User: What is the target?

Advisor: It is a MIP18 family-like domain-containing protein from the Patescibacteria group, possibly just one domain of it. The site includes helical residues such as Lys4, Trp8 and Arg12, strand residues Tyr30, Lys31 and Leu41, and the stretch from Asp82 to Ser91. All structures and outcomes here are computed predictions, untested by experiment.

User: The binder is a nanobody, numbered sequentially rather than by an antibody scheme. Edited residues are always the binder's, and each variant is built on, and compared with, the current lead, initially the starting design.

Target sequence: MMTKQQVWDKLRKVIDPELKINIVDLGLVYKVTVGKKIHILMTLTSPGCPLAGMFEALVKHALKQLPRIDVDRDVQIELTFDPPWTSDMMSEAAKAELGF

Starting design: DVQLVESGGGLVQPGGSLRLSCAASGRGFSTRVMGWFRQAPGKAREFVVAILGKHVIYDAVSLEGRFTISRDNAKNTVYLQINSLRPEDTAVYYCASIQTAGYDESELINYVRYWGQGTLVTVSS

Here is the predicted structure of the unmutated complex.
């Protein structure tokens, strides 16, 4: 069985193409639940971002590296803007890189 | 900086309920990960529950849903409702501000930025 740790590790490999920082360090991943399905609660830096579908695809692609997974059946990605993202949600390393 | 002050601890009988409060000072409360840890006598401090916004983002499965976190952003306060108390729930309960999400709950203690001083809950046998 896969663990939350394995999922978080794969998510750290998903890079925001504009900011060049992984989505975990950006604070975009709010929650990971591993049960019958992998449920990922995440946000975007802006609620008007037209790239929401791109991030879903990037996340599913990264999770294909997990053993015995069918990402279309086994992964649910939920997008939320409550709370809205702020730069305070970034790791200290990400804040330093972006000048916050 | 953030200061965290817990209150509401005390002596309760098994099966009882208790509500802990954590008053926070400083800015950024509403967008920070807030959580509760506890430390029983002679044990390591352990994670209980964490919340970001209205989402319970981490919940220790071993506690069987008896522990409910909530927050009131207008009062900069986090609550822990503890139901069906058992003697093994006897511990000092700590409010915590966790710097970032994105880690397994076993690692969250390493990312606590601010700790409260704790409030003691004693469940008599």
């Amino acid at each position: 069985m896969m663990t939350k740790q394995q999922v978080w590790d794969k998510l750290r490999k998903v890079i925001d193409p504009e900011l060049k920082i992984n989505i975990v360090d950006l604070g975009l991943v709010y929650k990971v639940t591993v049960g019958k399905k992998i449920h990922i609660l995440m946000t975007l830096t802006s609620p008007g971002c037209p790239l929401a579908g791109m991030f879903e695809a990037l996340v599913k692609h990264a999770l294909k590296q997990l053993p015995r997974i069918d990402v279309d059946r086994d992964v649910q990605i939920e997008l939320t803007f409550d709370p809205p993202w702020t730069s305070d949600m970034m790791s200290e390393a990400a804040k330093a890189e972006l000048g916050f | 900086d953030v200061q965290l002050v817990e209150s509401g601890g005390g002596l309760v009988q098994p099966g009882g309920s208790l509500r802990l409060s954590c008053a926070a000072s400083g800015r950024g409360f509403s967008t920070r990960v807030m959580g509760w840890f506890r430390q029983a006598p002679g044990k390591a401090r352990e994670f209980v529950v964490a919340i970001l916004g209205k989402h319970v983002i981490y919940d220790a499965v071993s506690l069987e849903g008896r522990f409910t976190i909530s927050r009131d952003n207008a009062k900069n306060t986090v609550y822990l409702q503890i139901n069906s108390l058992r003697p093994e729930d006897t511990a000092v309960y700590y409010c915590a501000s966790i710097q970032t999400a994105g880690y397994d709950e076993s690692e969250l203690i390493n990312y606590v930025r601010y700790w409260g001083q704790g409030t003691l809950v004693t469940v008599s046998s």

In CDR2, Val56 makes a backbone hydrogen bond to target Lys31. In CDR3, Gln99 hydrogen-bonds to target Glu92, and Ser106 has no lasting contact. Is binding diminished in Val56→Ile + Gln99→Pro + Ser106→Asp?

Advisor: No, predicted binding is essentially undiminished, and the starting design stays. Ile56 keeps the backbone bond, Pro99 only grazes target Asp88 and Met89, and Asp106 stays uninvolved. Binder Ala101 gains packing on target Tyr30, so the Glu92 bond seems dispensable or compensated.

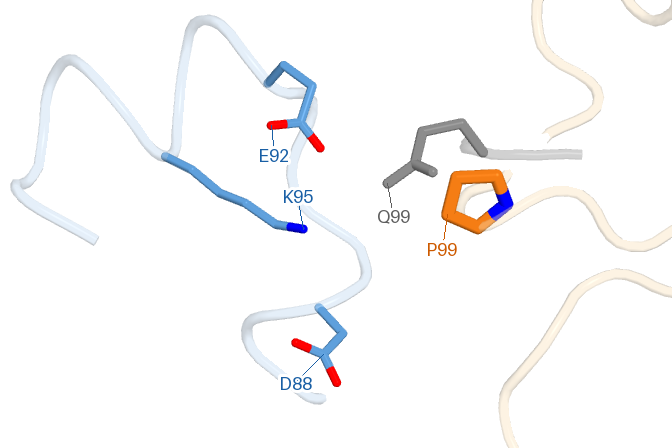
Gln99→Pro near target Asp88, Glu92 and Lys95, with the old side chain gray, the new one orange and target residues blue. The close-ups each come from a single predicted structure, whose polar contacts are dashed; the text counts only contacts that most of the models share.

User: In CDR3, Gly102 bonds through its backbone to target Arg12, and Arg113 lies near the like-charged target Lys95. Should I expect Gly102→Tyr + Arg113→Tyr to leave binding intact, or change it?

Advisor: Expect it to stay about intact, so the edits are not kept. Tyr102 retains the backbone bond, packs on target Trp8 and hydrogen-bonds to Gln5. Tyr113 hydrogen-bonds to target Glu92 and Lys95. Why these additions bring no gain is unclear.

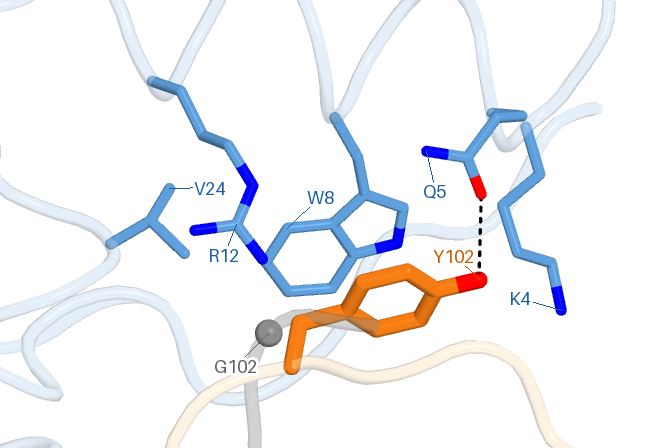
Gly102→Tyr beside target Gln5, Trp8 and Arg12.

User: Thr31 in CDR1 rests on target Met89, and Gly102 has its Arg12 bond. Does Thr31→Pro + Gly102→Asn make the association less stable?

Advisor: Yes, it is predicted to be less stable. The binder has no reliable placement, so new contacts cannot be read. Proline may distort CDR1, but either edit could be responsible.

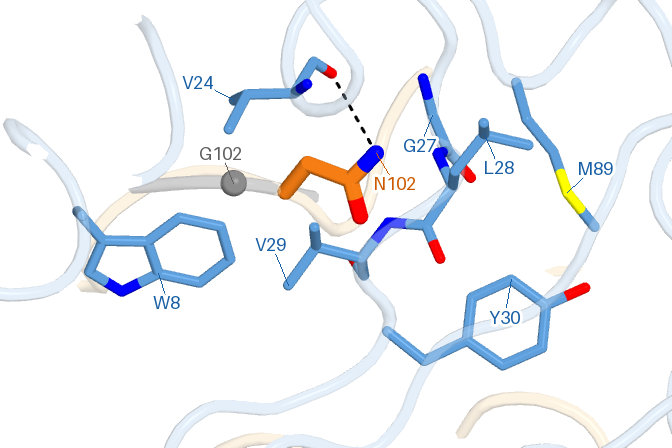
Gly102→Asn with target Trp8, Val24, Val29 and Tyr30.

User: In CDR3, Ala101 brushes target Val29 and Tyr30, while Ile109 has no regular partner. Predict the outcome of Ala101→Pro + Ile109→Val on complex formation.

Advisor: Complex formation is predicted to be favoured, and this becomes the current lead. Pro101 packs on target Tyr30, binder Asp104 gains packing on target Gln5, and Val109 stays out of contact. Proline rings sit well against aromatics and stiffen loops, a plausible explanation, although Val109 may contribute indirectly.

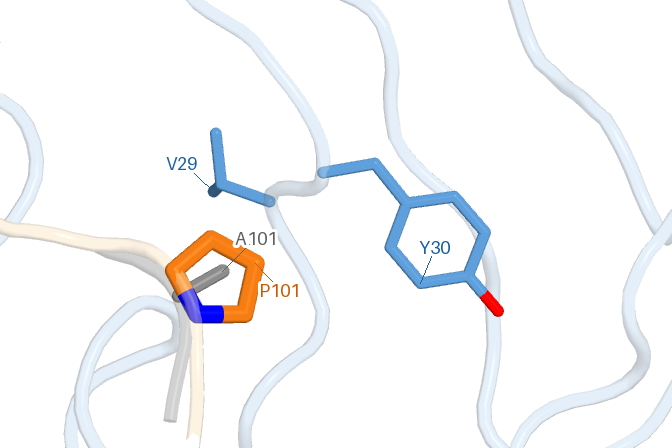
Ala101→Pro next to target Val29 and Tyr30.

User: Tyr103 in CDR3 skims target Trp8 and Arg12, and Asp104 lies against Gln5. Is binding diminished in Tyr103→Leu + Asp104→Leu?

Advisor: Yes, predicted binding is diminished, so the lead stands. Leu103 makes no lasting contact, Leu104 packs on target Gln5 and Trp8, and binder Thr31 leaves target Pro83. This largely polar helix face may suit polar side chains better.

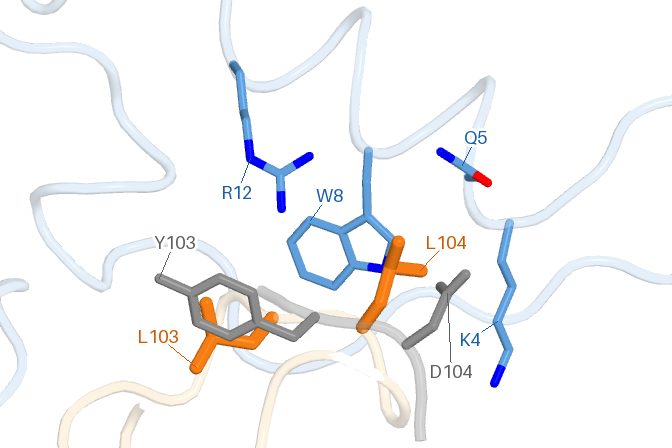
Tyr103→Leu + Asp104→Leu with target Lys4, Gln5, Trp8 and Arg12.

User: Ile57 in CDR2 packs on target Lys31, Gly102 bonds to Arg12, and Asp104 meets Gln5. Should I expect Ile57→Gly + Gly102→Ala + Asp104→Leu to leave binding intact, or change it?

Advisor: Expect a large change for the worse, with no trustworthy bound arrangement. Glycine removes the side chain that lay against target Lys31, which may matter, but the edits cannot be separated.

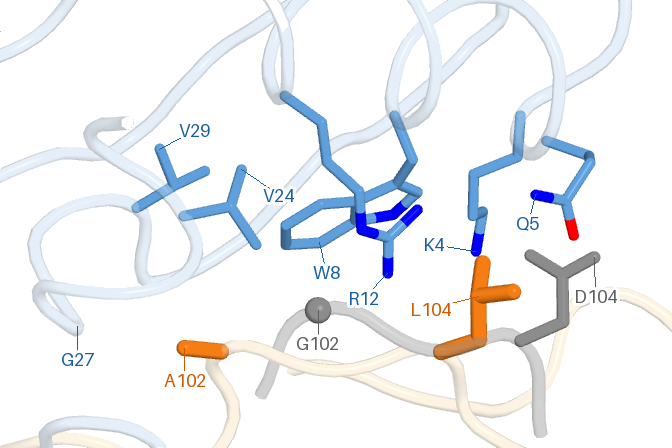
Gly102→Ala + Asp104→Leu near target Gln5, Trp8 and Arg12.

User: Gly53 in CDR2 grazes target Pro83, Thr100 hydrogen-bonds to the backbone of target Met89, and Pro101 sits on Tyr30. Does Gly53→Ile + Thr100→Val + Pro101→Tyr make the association less stable?

Advisor: Yes, far less stable in the prediction, and the binder's position is uncertain. Valine lacks threonine's hydrogen-bonding hydroxyl, and the other two edits add bulk close to the target; any of these could hurt.

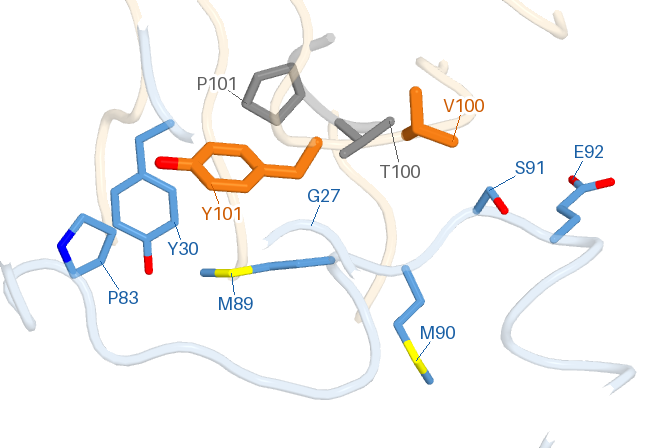
Thr100→Val + Pro101→Tyr with target Tyr30, Pro83 and Met89.

User: Gly102 bonds to target Arg12, and Arg113 remains near target Lys95. Predict the outcome of Gly102→Asp + Arg113→Asn.

Advisor: Complex formation is predicted to be strongly disfavoured. Asp102 forms a salt bridge with Arg12 and Asn113 has no steady partner, but binder Thr100, Pro101 and Asp104 lose their contacts with target Met89, Tyr30 and Gln5. The new charge pair apparently cannot make up for a poorly seated CDR3.

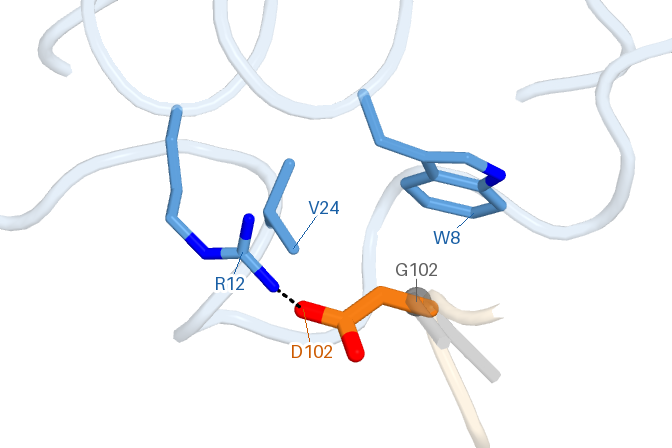
Gly102→Asp beside target Trp8, Arg12 and Val24.

User: His55 in CDR2 packs on target Leu41 and hydrogen-bonds to the Asp82 backbone, while Arg113 neighbours Lys95. Is binding diminished in His55→Phe + Arg113→Pro?

Advisor: Yes, predicted binding is greatly diminished. Phe55 still packs on Leu41, but its ring cannot make the hydrogen bond. Pro113 is out of contact, binder Thr31 leaves target Pro83 and Thr86, and Gly102 loses its Arg12 bond. Histidine's polar ring may be needed, though the proline could also bend CDR3.

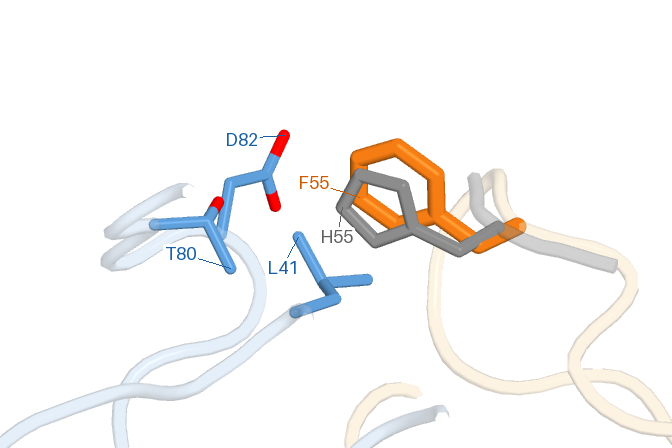
His55→Phe with target Leu41, Thr80 and Asp82.

User: Gly53 is just in reach of target Pro83, Ile57 packs on Lys31, and Gly102 bonds to Arg12. Should I expect Gly53→Leu + Ile57→Trp + Gly102→Ile to leave binding intact, or change it?

Advisor: Expect it to become much worse, and no dependable complex emerges. Crowding in CDR2 is one possibility. Bulk alone at 102 is a weaker explanation, since a variant with tyrosine there holds level.

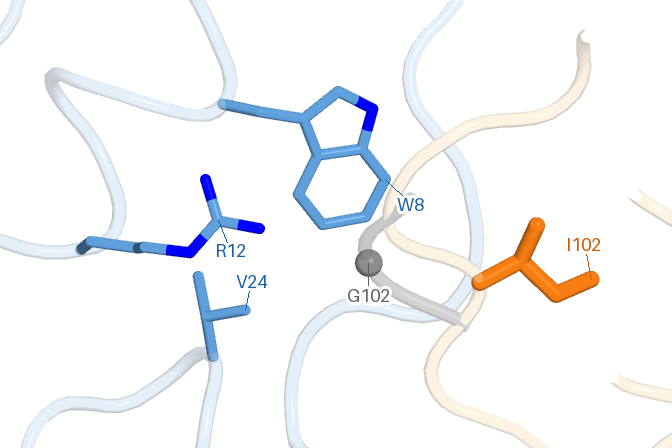
Gly102→Ile near target Trp8, Arg12 and Val24.

User: Leu52 in CDR2 packs against target Tyr30 and Pro83, and Asp104 against Gln5. Does Leu52→Tyr + Asp104→Leu make the association less stable?

Advisor: Yes, the modelled association is less stable. Tyr52 keeps both partners and Leu104 packs on target Lys4 and Trp8. Some contacts form elsewhere, but binder Thr31 slips off target Pro83 and Thr86, and Thr100 loses its Met89 hydrogen bond. The larger ring may shift the binder, although Leu104 also recurs in weaker variants.

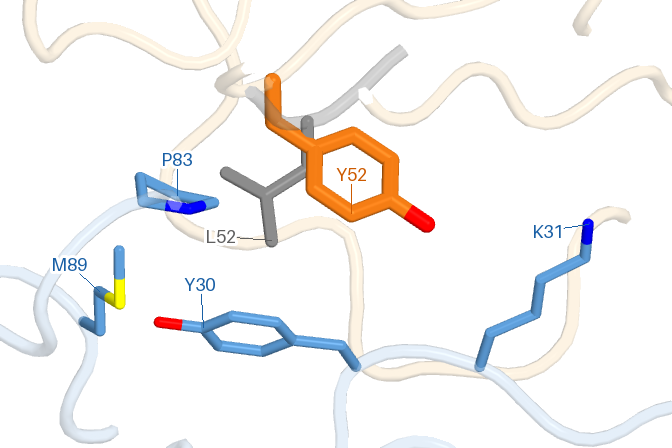
Leu52→Tyr with target Tyr30, Lys31, Pro83 and Met89.

User: Gly53 lightly touches target Pro83, and Gln99 now only skims Asp88 and Glu92. Predict the outcome of Gly53→Leu + Gln99→Tyr.

Advisor: Complex formation is predicted to be heavily disfavoured, with the docking left unresolved. Replacing Gly53 is a recurring suspect, perhaps because the loop needs glycine's flexibility, but Tyr99 cannot be cleared.

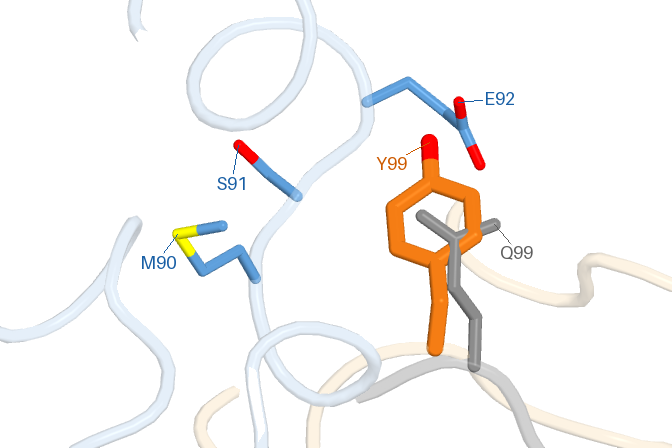
Gln99→Tyr beside target Met90, Ser91 and Glu92.

User: Tyr58 in CDR2 brushes target Trp8, Gly102 bonds to Arg12, and Asp104 packs on Gln5. Is binding diminished in Tyr58→Met + Gly102→Trp + Asp104→Asn?

Advisor: No, predicted binding is enhanced, making this the current lead. Met58 has no steady contact, Trp102 only grazes target Trp8 and Arg12, and Asn104 just reaches Gln5. Binder Pro101 moves from target Tyr30 to Val24 and Ser91, Tyr103 hydrogen-bonds to target Asp25, and Arg113 is no longer near Lys95. The benefit may come from reseating CDR3, with no single edit identifiable as the cause.

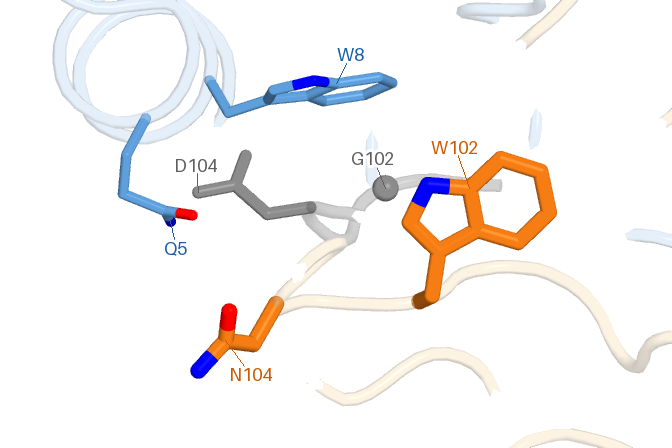
Gly102→Trp + Asp104→Asn near target Gln5 and Trp8, with the old binder laid onto the new pose.

User: Thr100 hydrogen-bonds to the target Met89 backbone, and Trp102 skims Trp8 and Arg12. Should I expect Thr100→Arg + Trp102→Gly to leave binding intact, or change it?

Advisor: Expect a change for the better, and this becomes the current lead. Arg100 forms a salt bridge with target Asp25, hydrogen-bonds to the Val24 backbone and packs along Met89, Met90 and Ser91. The restored Gly102 makes only light contacts, and binder Pro101 returns to target Tyr30. Arginine's long stem and charged tip seem well matched to this pocket, though removing tryptophan may help too.

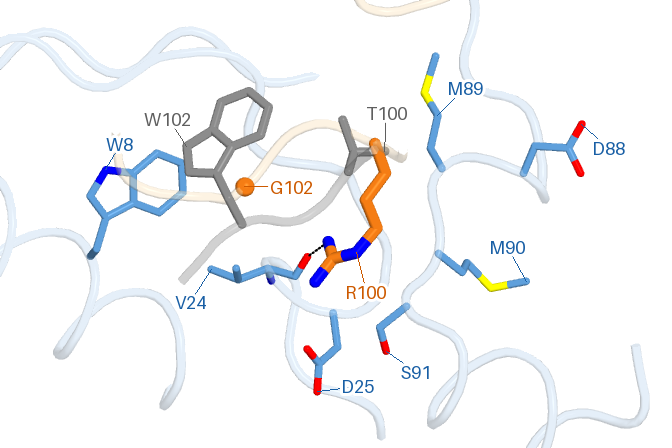
Thr100→Arg + Trp102→Gly with target Trp8, Val24, Asp25 and Met89 to Ser91.

User: Gly53 grazes target Asp82 and Pro83, and Ile57 rests on Lys31. Does Gly53→Ser + Ile57→Met make the association less stable?

Advisor: Yes, it is predicted to be much less stable. Ser53 packs on both its neighbours and hydrogen-bonds to the Asp82 backbone, and Met57 bonds to Lys31 through its backbone. However, binder Thr31 loses target Pro83 and Thr86, and His55 loses Leu41. Even a small side chain at 53 may displace the loops, although Met57 could share the blame.

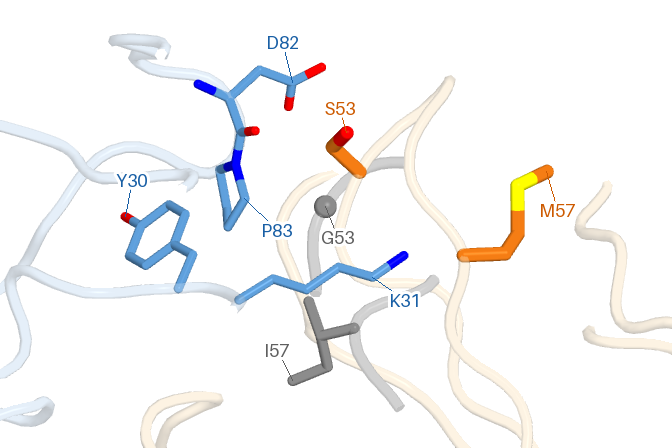
Gly53→Ser + Ile57→Met with target Tyr30, Lys31, Asp82 and Pro83.

User: Ser30 in CDR1 just touches target Pro83, and Leu52 packs on Tyr30 and Pro83. Predict the outcome of Ser30→Phe + Leu52→Pro.

Advisor: Complex formation is predicted to be strongly disfavoured, without a credible binding position. Proline could both shorten the hydrophobic reach at 52 and strain CDR2, while Phe30 might crowd the interface.

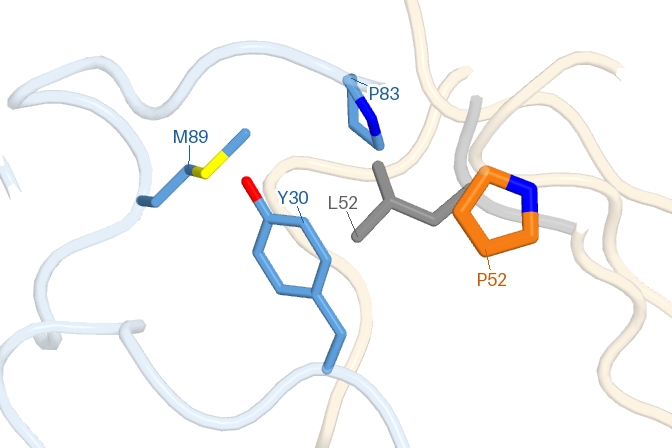
Leu52→Pro near target Tyr30, Pro83 and Met89.

User: Leu52 has those same partners, and Gly102 brushes target Trp8, Arg12, Val24 and Val29. Is binding diminished in Leu52→Gly + Gly102→Asp?

Advisor: Yes, predicted binding falls sharply, and the complex is poorly defined. Glycine probably leaves a gap against target Tyr30 and Pro83, and Asp102 has already appeared in a much weaker variant.

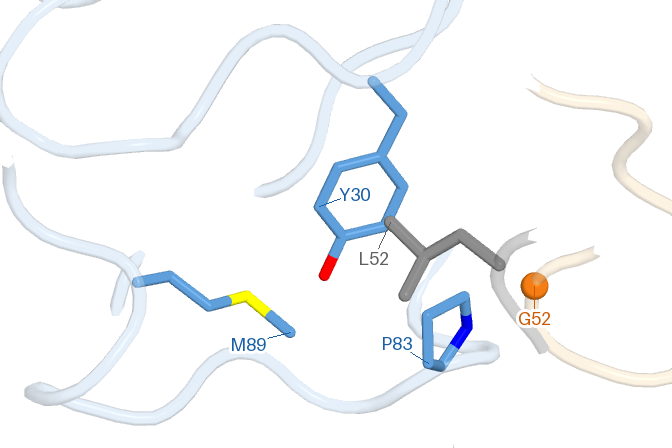
Leu52→Gly with target Tyr30, Pro83 and Met89.

User: Leu52 packs on target Tyr30 and Pro83, Gln99 skims Asp88, and Arg100 engages Val24, Asp25 and Met89 to Ser91. Should I expect Leu52→Arg + Gln99→Met + Arg100→Lys to leave binding intact, or change it?

Advisor: Expect it to be far worse, with no convincing placement. Arg52 would bring charge to a hydrophobic contact, and Lys100 keeps the charge but lacks arginine's broad hydrogen-bonding tip. Neither explanation is isolated.

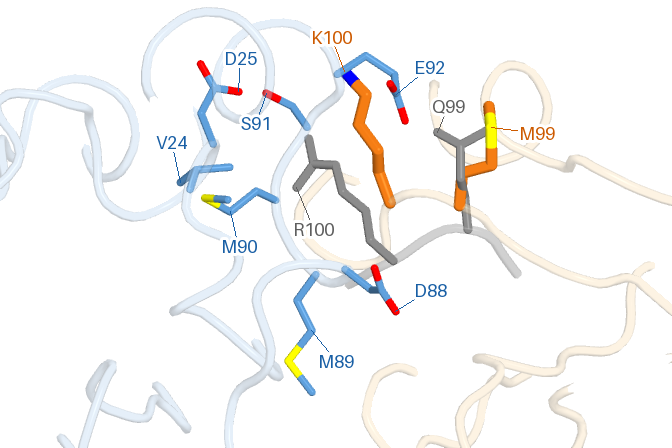
Gln99→Met + Arg100→Lys with target Val24, Asp25 and Asp88 to Glu92.

User: Which design comes out best overall?

Advisor: The current lead, carrying Tyr58→Met + Thr100→Arg + Ala101→Pro + Asp104→Asn + Ile109→Val, with glycine back at 102. It is predicted to bind far better than the start, through a confidently modelled interface.

Final design: DVQLVESGGGLVQPGGSLRLSCAASGRGFSTRVMGWFRQAPGKAREFVVAILGKHVIMDAVSLEGRFTISRDNAKNTVYLQINSLRPEDTAVYYCASIQRPGYNESELVNYVRYWGQGTLVTVSS

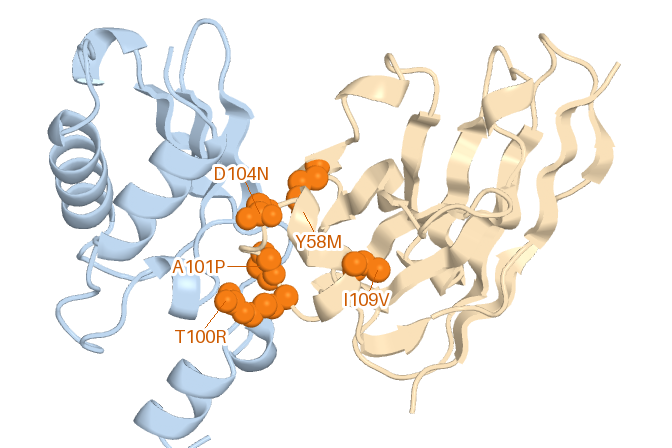
The whole final complex, with the target pale blue, the binder pale orange and side chains that differ from the start as orange spheres.

User: What does this target want from a binder?

Advisor: In CDR3, the predictions favour arginine at 100, reaching target Asp25 and the Val24 backbone, and proline at 101 against target Gly27, Tyr30 and Met89. They favour polar residues facing the target's first helix, with Asn104 bonding to Gln5 and Glu105 pairing with Lys4.

In CDR2, they favour a medium-sized hydrophobic Leu52 on target Tyr30 and Pro83, glycine at 53, and His55 packing on target Leu41 while hydrogen-bonding to Thr80 and Asp82. The Val56 backbone and Ile57 side chain hold target Lys31, and Thr31 in CDR1 covers target Pro83 and Thr86.

They argue against replacing Leu52, Gly53 or Ile57, and against aspartate at 102 or leucine at 104, although all of these are seen only alongside other edits. Above all, they disfavour gaining a local contact at the cost of unseating the surrounding loops.